The binder covered a mostly helical surface of TsaE, a bacterial tRNA threonylcarbamoyladenosine biosynthesis protein. There, a helix near the start of the target's chain and another near its end presented a hydrophobic patch, bordered by charged side chains, a strand and the C-terminal tail.

The target sequence was: MRMELHVKMHSYSAEETFEAGRVVAKGLFPGSVVAFRGDLGAGKTCCAQGIAVGLGVKERSQITSPTFTLIQEYQGRLPIYHFDVYRLTCEEEIYDLGYEEYFYGKGVTLVEWAERIEAILPRDCLEITLQIEKDQSRTLRFYSCNEQYRRVLTFMNAEHV

The starting design, a minibinder of 63 residues, was: SVEALEREKQRVLDREMAKDGAQLREMKRQGASLLELLKKMSKLIDEYDAIDEPFERRLRRLR

Computed backbone of the complex, before any changes:
Amino acid sequence: MRMELHVKMHSYSAEETFEAGRVVAKGLFPGSVVAFRGDLGAGKTCCAQGIAVGLGVKERSQITSPTFTLIQEYQGRLPIYHFDVYRLTCEEEIYDLGYEEYFYGKGVTLVEWAERIEAILPRDCLEITLQIEKDQSRTLRFYSCNEQYRRVLTFMNAEHV
Amino acid sequence: SVEALEREKQRVLDREMAKDGAQLREMKRQGASLLELLKKMSKLIDEYDAIDEPFERRLRRLR
Repeated sequence: MRMELHVKMHSYSAEETFEAGRVVAKGLFPGSVVAFRGDLGAGKTCCAQGIAVGLGVKERSQITSPTFTLIQEYQGRLPIYHFDVYRLTCEEEIYDLGYEEYFYGKGVTLVEWAERIEAILPRDCLEITLQIEKDQSRTLRFYSCNEQYRRVLTFMNAEHV
Repeated sequence: SVEALEREKQRVLDREMAKDGAQLREMKRQGASLLELLKKMSKLIDEYDAIDEPFERRLRRLR
């Protein structure tokens, strides 16, 4: 039986979205891939900033989406490989970057616009979906089938029961 | 044994997570914001890392 942990949170501010990322970071390990999905402005970069700061990057302002360059690297307690694949024009670009050394390496990979590369995402990645609501709040959804995320996701889920 | 030690660790963690889950649910019932809950979660998760470390040292010595 596949273990399913679906965490749902309702965020009313960028600060809450950032802090959710900081909590998620505590469950990340060498080889983690975090796949972000959501519309422009939904808070993907804000949550990614939270993760990076949670991993030990000291300056939040240095964490910007690499929309034009595809990849930005930071150093926390683990190497952090921050992808933004919004502008990806063909799959050859991602292969030419050597994505495998990042996704299957010893760092943490953060992928914004992950739906654009669905076929190459690790099946056991941590998925984070951000949905903008009519009142401008966000629904955040966290999911993984990888047992290594069980502790952090179970703990985050307890606040909704 | 390695297996026995891992089971002991998991029992301790399960017990603490249940207690802390109840605390978080009570905080939410009392009106805590998501931000307050997330900050509390962060502190509580740090305590679990402290629980892990002594067990991990013992496991390393067994190998």

Two binder helices, joined by a loop, formed the interface. The first lay against target R151, T154, F155 and V161, while the second ran from target M9 and E16 past V23 and K26 to F155 and R151. All structures and effects on binding described here were computed predictions, not laboratory measurements. Each step edited the current lead, meaning the best design up to that point.

The first step combined L37D and D46Y in the second helix. L37 had no steady partner, while D46 formed a salt bridge with target K26. The change was predicted to hurt binding severely, and the starting design remained the current lead. The variant could not be placed on the target with confidence. Losing the salt bridge or putting a charge among hydrophobic neighbours could each have been responsible.

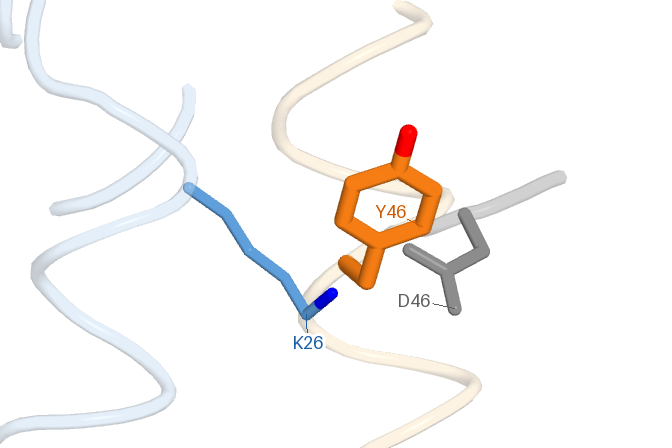
Binder edit D46Y is laid onto the earlier design's pose near target K26, with the old side chain gray, the new one orange and the target residue blue. Dashes in these pictures mark polar contacts in a single prediction; the text goes by what most predictions agree on, which may be fewer bonds.

Step two made K39R and M41I in the same helix. K39 rested against target E19, and M41 against target V23, F155 and M156. Predicted binding under these edits improved, and both were carried forward. R39 formed a salt bridge with target E15, I41 kept target V23 and F155, and binder I45 gained target V152. Either the new charge pair or the more rigid isoleucine might have helped, but this step could not separate them.

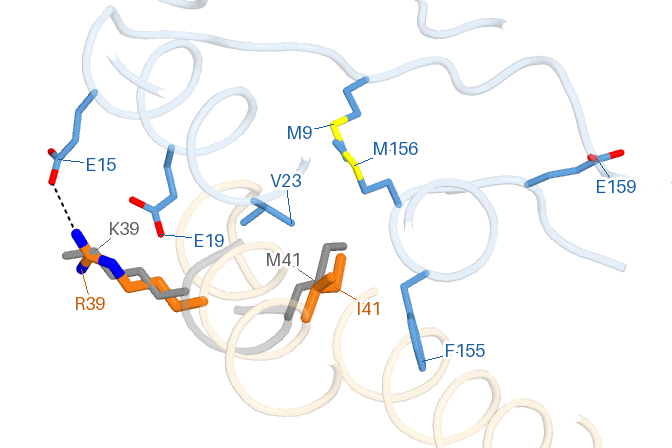
Binder edits M41I and K39R are shown with target E15, E19, V23, F155 and M156.

Step three paired S42F with I45R. Midway along the second helix, S42 touched target K26, and I45 lay on target K26, V152 and F155. Set against the current lead, the variant was predicted to be far worse and was dropped. No reliable bound arrangement emerged. Arginine may have brought charge into a hydrophobic contact, or phenylalanine may have crowded a space that held serine.

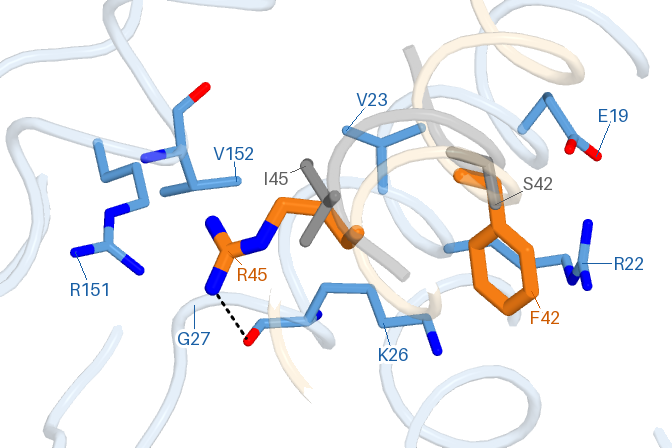
Binder edits I45R and S42F appear among target R22, V23, K26, R151 and V152.

Step four was L38V, at a second-helix leucine that reached target M9, E19, A20 and V23. When introduced into this binder, L38V impaired predicted binding, so leucine stayed. Valine reached only target E19 and V23. The backbone hydrogen bond between binder L35 and target E16 also disappeared, as did the bridge from binder R39 to target E15. Leucine's extra length probably helped seat this whole end of the helix.

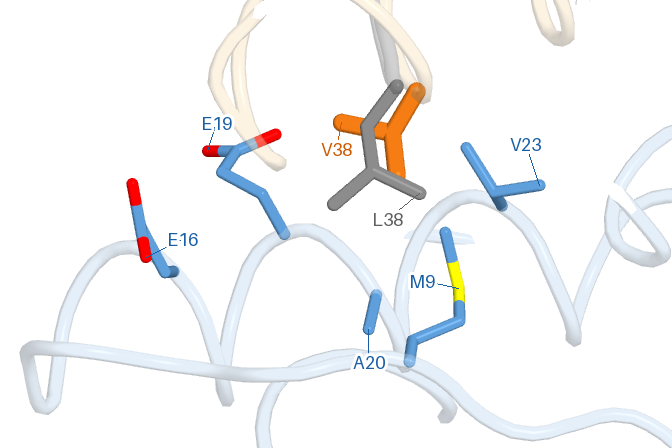
Binder edit L38V faces target M9, E16, E19, A20 and V23.

Step five brought L24M and R39I. In the first helix, L24 touched target F155, and in the second, R39 paired with target E15. As for binding, the edits made little predicted difference and were not kept. Neither new residue held a steady contact, and binder M17, D20 and I41 lost touch with target T154, F155 and V23, respectively. These losses did not explain the unchanged outcome, though they suggested that the salt bridge was dispensable.

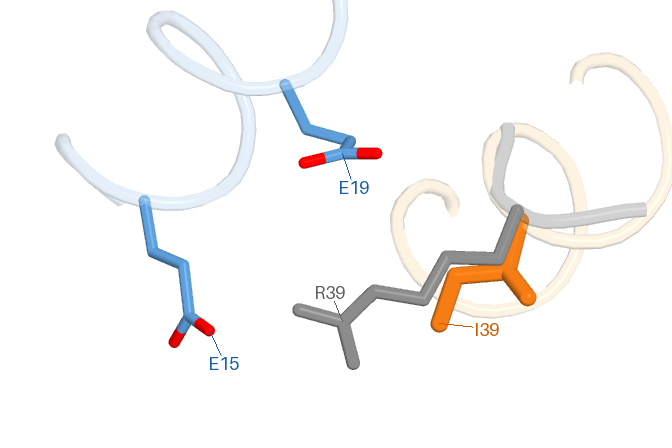
Binder edit R39I is drawn beside target E15 and E19.

Step six made I45D alone, replacing the isoleucine that lay on target K26, V152 and F155. The I45D change was predicted to hurt binding severely and was discarded. No confident complex was obtained. Although target K26 offered a positive charge nearby, a short carboxylate probably could not cover the hydrophobic surface. Together with the I45R variant, this suggested that charge of either sign was poorly suited here.

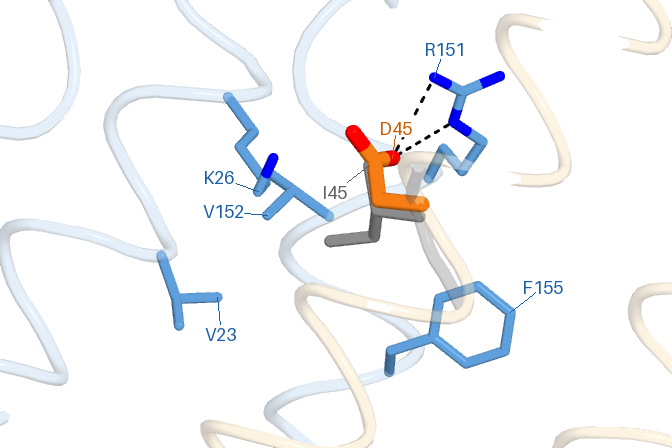
Binder edit I45D is shown with target V23, K26, R151, V152 and F155.

Step seven introduced G21L in the first helix, where glycine had made no lasting contact. Modelled binding under G21L improved, and the variant became the current lead. Leucine settled against target T154 and F155. It probably filled vacant space beside the aromatic ring, and it may also have steadied the helix, since glycine is a poor helix former.

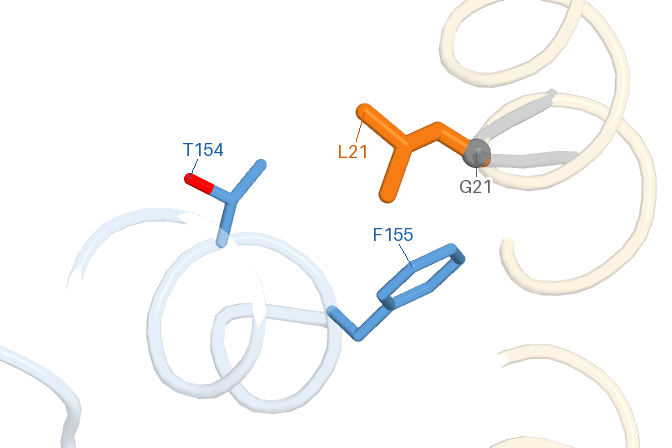
Binder edit G21L appears beside target T154 and F155.

Step eight was S33R, in the loop between the helices, where serine only grazed target E16. Compared with the current lead, S33R was far worse in the prediction and was rejected. The variant had no dependable placement, which so faint a contact could not explain. A serine just before a helix often caps it by accepting a backbone hydrogen bond, so the edit may have disturbed the binder's own shape.

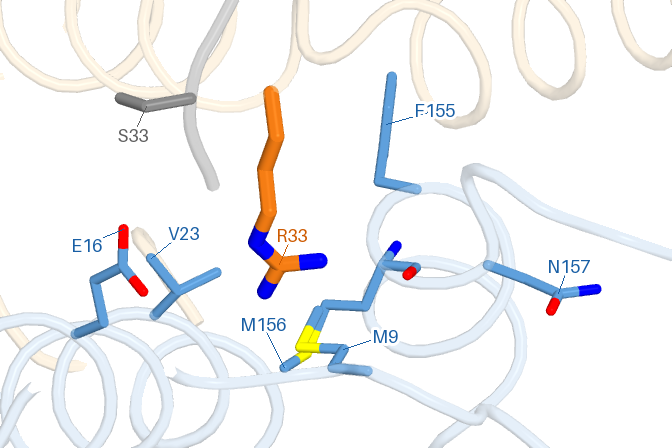
Binder edit S33R is overlaid on the earlier design's pose, with target M9, E16, V23, F155 and M156.

Step nine combined L21H and L35H. L21 lay on target T154 and F155, while L35, early in the second helix, touched target E15 and E19 and made a backbone hydrogen bond to target E16. When introduced together, the histidines impaired predicted binding, and both leucines stayed. H21 touched target T154 and hydrogen-bonded to its backbone but left F155, and H35 kept only the backbone bond. Binder I41 traded target V23 for M156, binder R39 lost its bridge, and binder D49 gained one to target R151. The new polar contacts apparently did not repay the lost packing, though neither edit could be blamed alone.

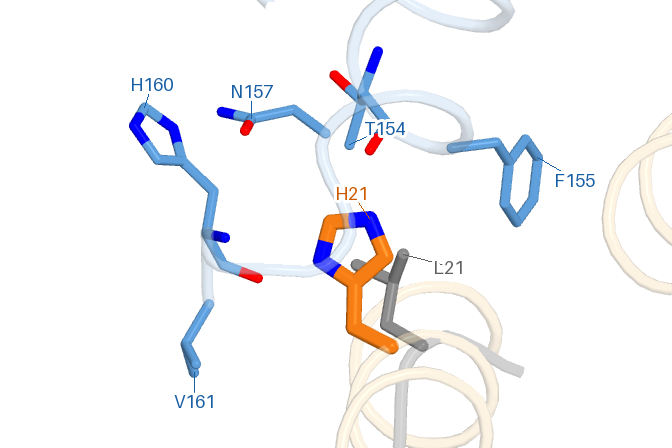
Binder edit L21H is drawn with target T154, F155, N157, H160 and V161.

Step ten turned to S42D, at a serine then hydrogen-bonded to target K26. This edit left predicted binding about the same and was not adopted. Aspartate formed salt bridges with target R22 and K26, while binder L24 lost target F155. Exposed charge pairs often gain little over contact with water, which may explain the even result.

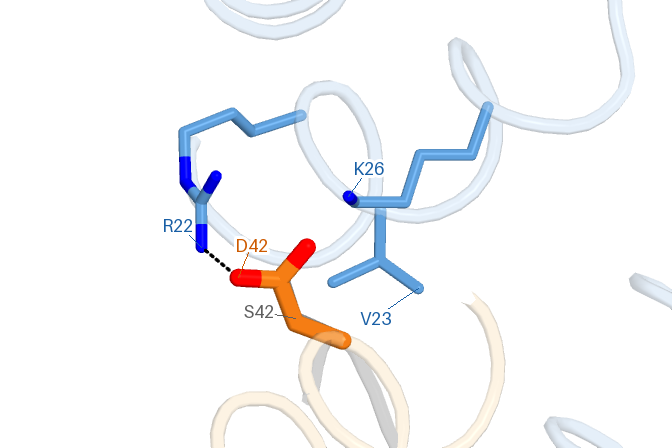
Binder edit S42D is shown near target R22, V23 and K26.

Step eleven made S33A, at the loop serine that brushed target E16. The change was predicted to hurt binding greatly, and serine was retained. Again, no trustworthy complex emerged. Since small alanine fared like large arginine, bulk was an unlikely cause. Both lacked the serine hydroxyl, consistent with a role in capping the helix.

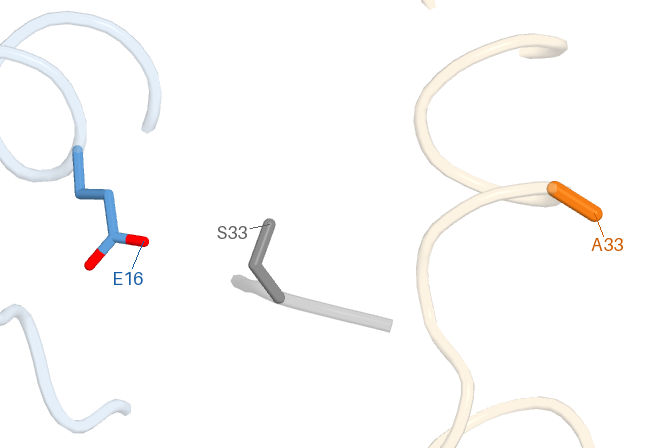
Binder edit S33A is laid onto the earlier design's pose beside target E16.

Step twelve, R39K, restored lysine where arginine bridged to target E15 and touched target E19. Predicted binding under R39K was preserved, and the current lead kept its arginine. Lysine made only glancing contact with target E19. Because the bridge could again be removed without evident cost, M41I became the likelier source of the gain in step two.

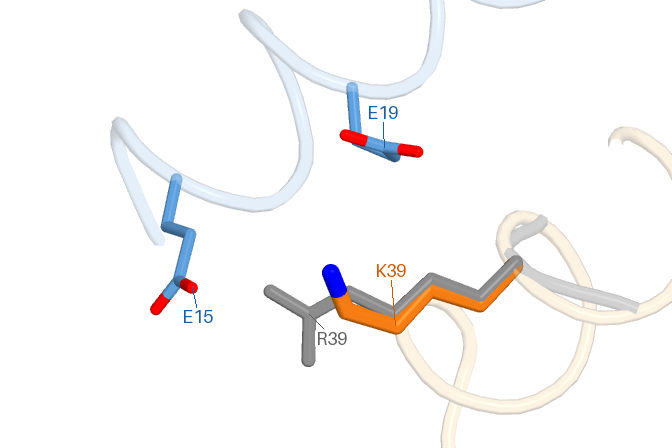
Binder edit R39K appears with target E15 and E19.

Step thirteen joined L21Y and I45M. L21 touched target T154 and F155, and I45 touched target K26, V152 and F155. Relative to the current lead, the pair was computed to be worse and was set aside. Tyrosine exchanged target F155 for A158, whereas methionine kept isoleucine's partners and added target R151. Binder R25 and I41 gained contacts, but binder K28 lost packing against target E159 and binder L35 lost its backbone bond. The departure from target F155 echoed L21H, although methionine's flexibility might also have contributed.

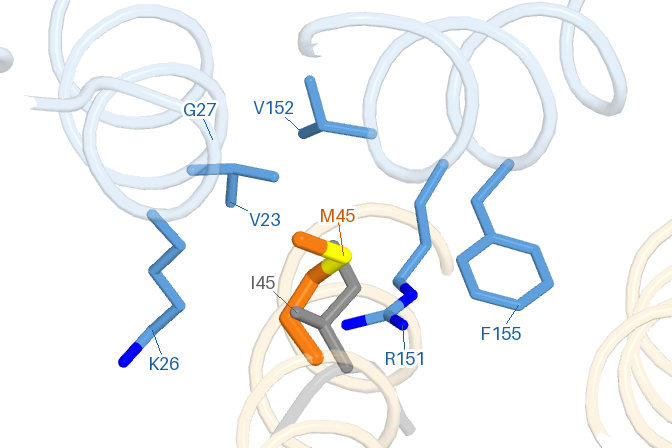
Binder edit I45M is shown among target V23, K26, R151, V152 and F155.

Step fourteen made D20K and K28R in the first helix. D20 touched target F155, and K28 lay against target E159 in a salt bridge. When introduced into this binder, the edits improved predicted binding, and both entered the current lead. K20 stayed on target F155, while R28 moved to target V161. Binder L21 gained target H160, binder I41 gained target M156, and binder L24 lost target F155. The bridge to target R151 passed from binder D52 to D49. The longer side chains may have favored a closer fit along the target's tail, but neither edit was tested alone.

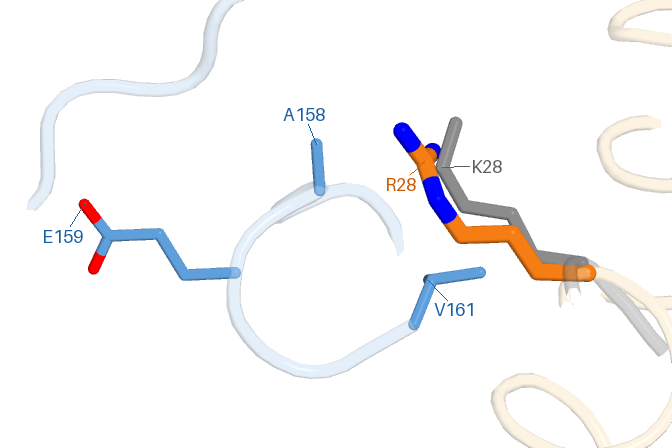
Binder edit K28R is drawn with target A158, E159 and V161.

Step fifteen concerned M17Q and L34H. M17, in the first helix, lay on target T154 and F155, and L34, at the start of the second, met target M9, S11 and E16. These edits were expected to hurt binding and were dropped. Glutamine barely reached methionine's partners. Histidine hydrogen-bonded to target E16 and the backbone of target H10, and touched target Y12 and V161, but left M9. Binder L38 shifted from target A20 and V23 toward E16, and binder L35 lost its backbone bond. Hydrogen bonds again seemed a poor exchange for hydrophobic packing, whichever edit mattered more.

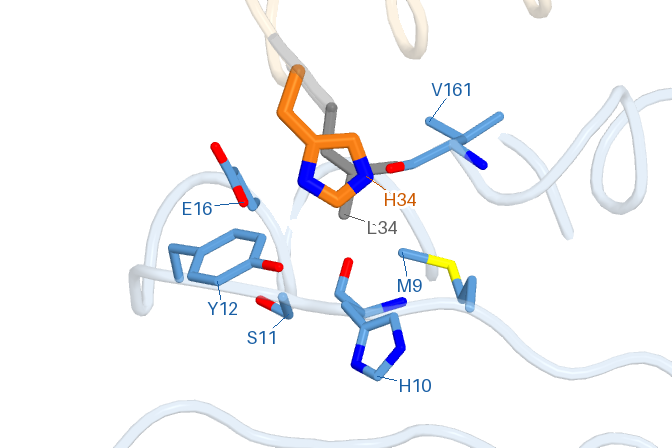
Binder edit L34H faces target M9, H10, S11, Y12, E16 and V161.

Step sixteen paired L35R with D49N in the second helix. L35 touched target E15, E16 and E19, and D49 bridged to target R151. The change was neutral for predicted binding and was not kept. Arginine retained contact and the backbone bond with target E16 but formed no salt bridge. Asparagine hydrogen-bonded to target R151, and binder D52 resumed its bridge there, perhaps compensating. Along the target's tail, binder L24 gained a contact while binder L21 and R28 lost theirs.

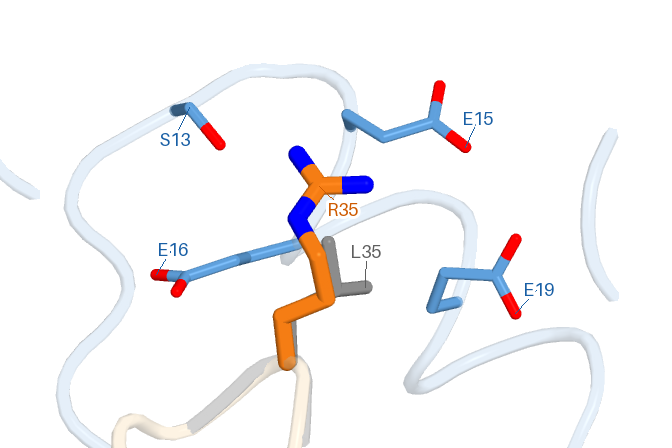
Binder edit L35R is shown with target S13, E15, E16 and E19.

Step seventeen made L35V, shortening the same leucine beside target E15, E16 and E19. Modelled binding under L35V was preserved, and the current lead stood. Valine touched target E15 and E19 without the backbone bond to E16. Unlike binder position 38, this site lay on a polar rim, where side-chain length probably mattered less.

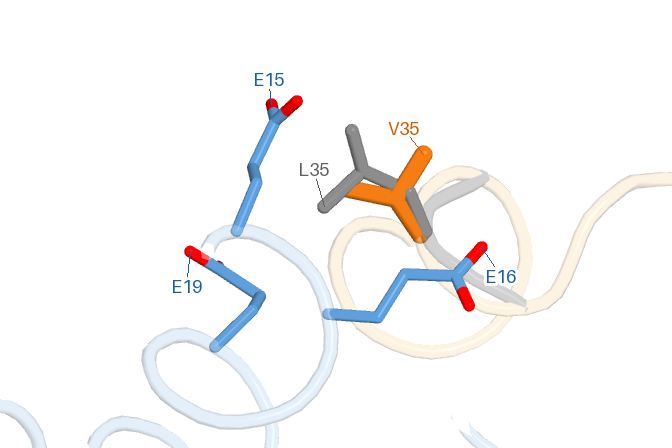
Binder edit L35V appears beside target E15, E16 and E19.

Step eighteen was L21W, at the leucine now touching target F155 and H160. Against the current lead, L21W was predicted to be worse and was rejected. Tryptophan lay on target T154 and A158 instead. Like histidine and tyrosine, it missed target F155, suggesting that rings fitted this space less well than leucine.

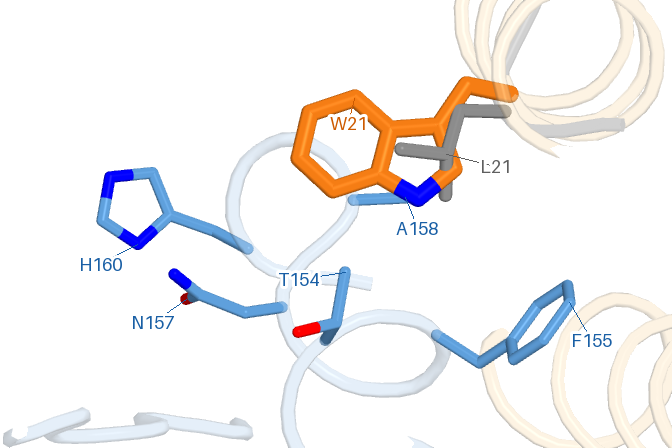
Binder edit L21W is drawn among target T154, F155, N157, A158 and H160.

The best design overall came from step fourteen and carried D20K, G21L, K28R, K39R and M41I. It was predicted to bind far better than the start, with a confidently modelled interface.

Its sequence was: SVEALEREKQRVLDREMAKKLAQLREMRRQGASLLELLRKISKLIDEYDAIDEPFERRLRRLR

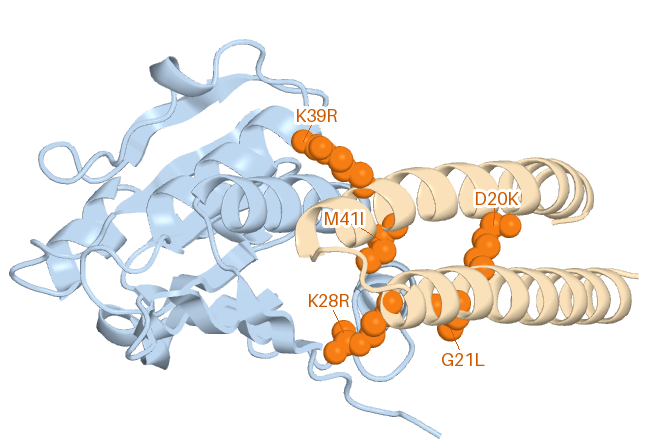
The whole final complex is shown with the target pale blue, the binder pale orange and the side chains that differ from the start as orange spheres.

The predictions favored a binder that covered the target's hydrophobic patch with well-sized aliphatic side chains: leucine at 21 and isoleucine at 41 and 45 around target F155, and leucine at 38 reaching target M9, A20 and V23. Paired edits gave less direct support to binder M17, L34, K20 and R28, and to keeping L37 and the D46 bridge to target K26. Binder S33 appeared important, probably for the fold. Binder positions 35, 39, 42 and 49 tolerated some changes, and added salt bridges at the rim offered little. The predictions disfavored rings at 21, a shorter side chain at 38, charge at 45, loss of the loop serine, and trading hydrophobic packing for polar contacts.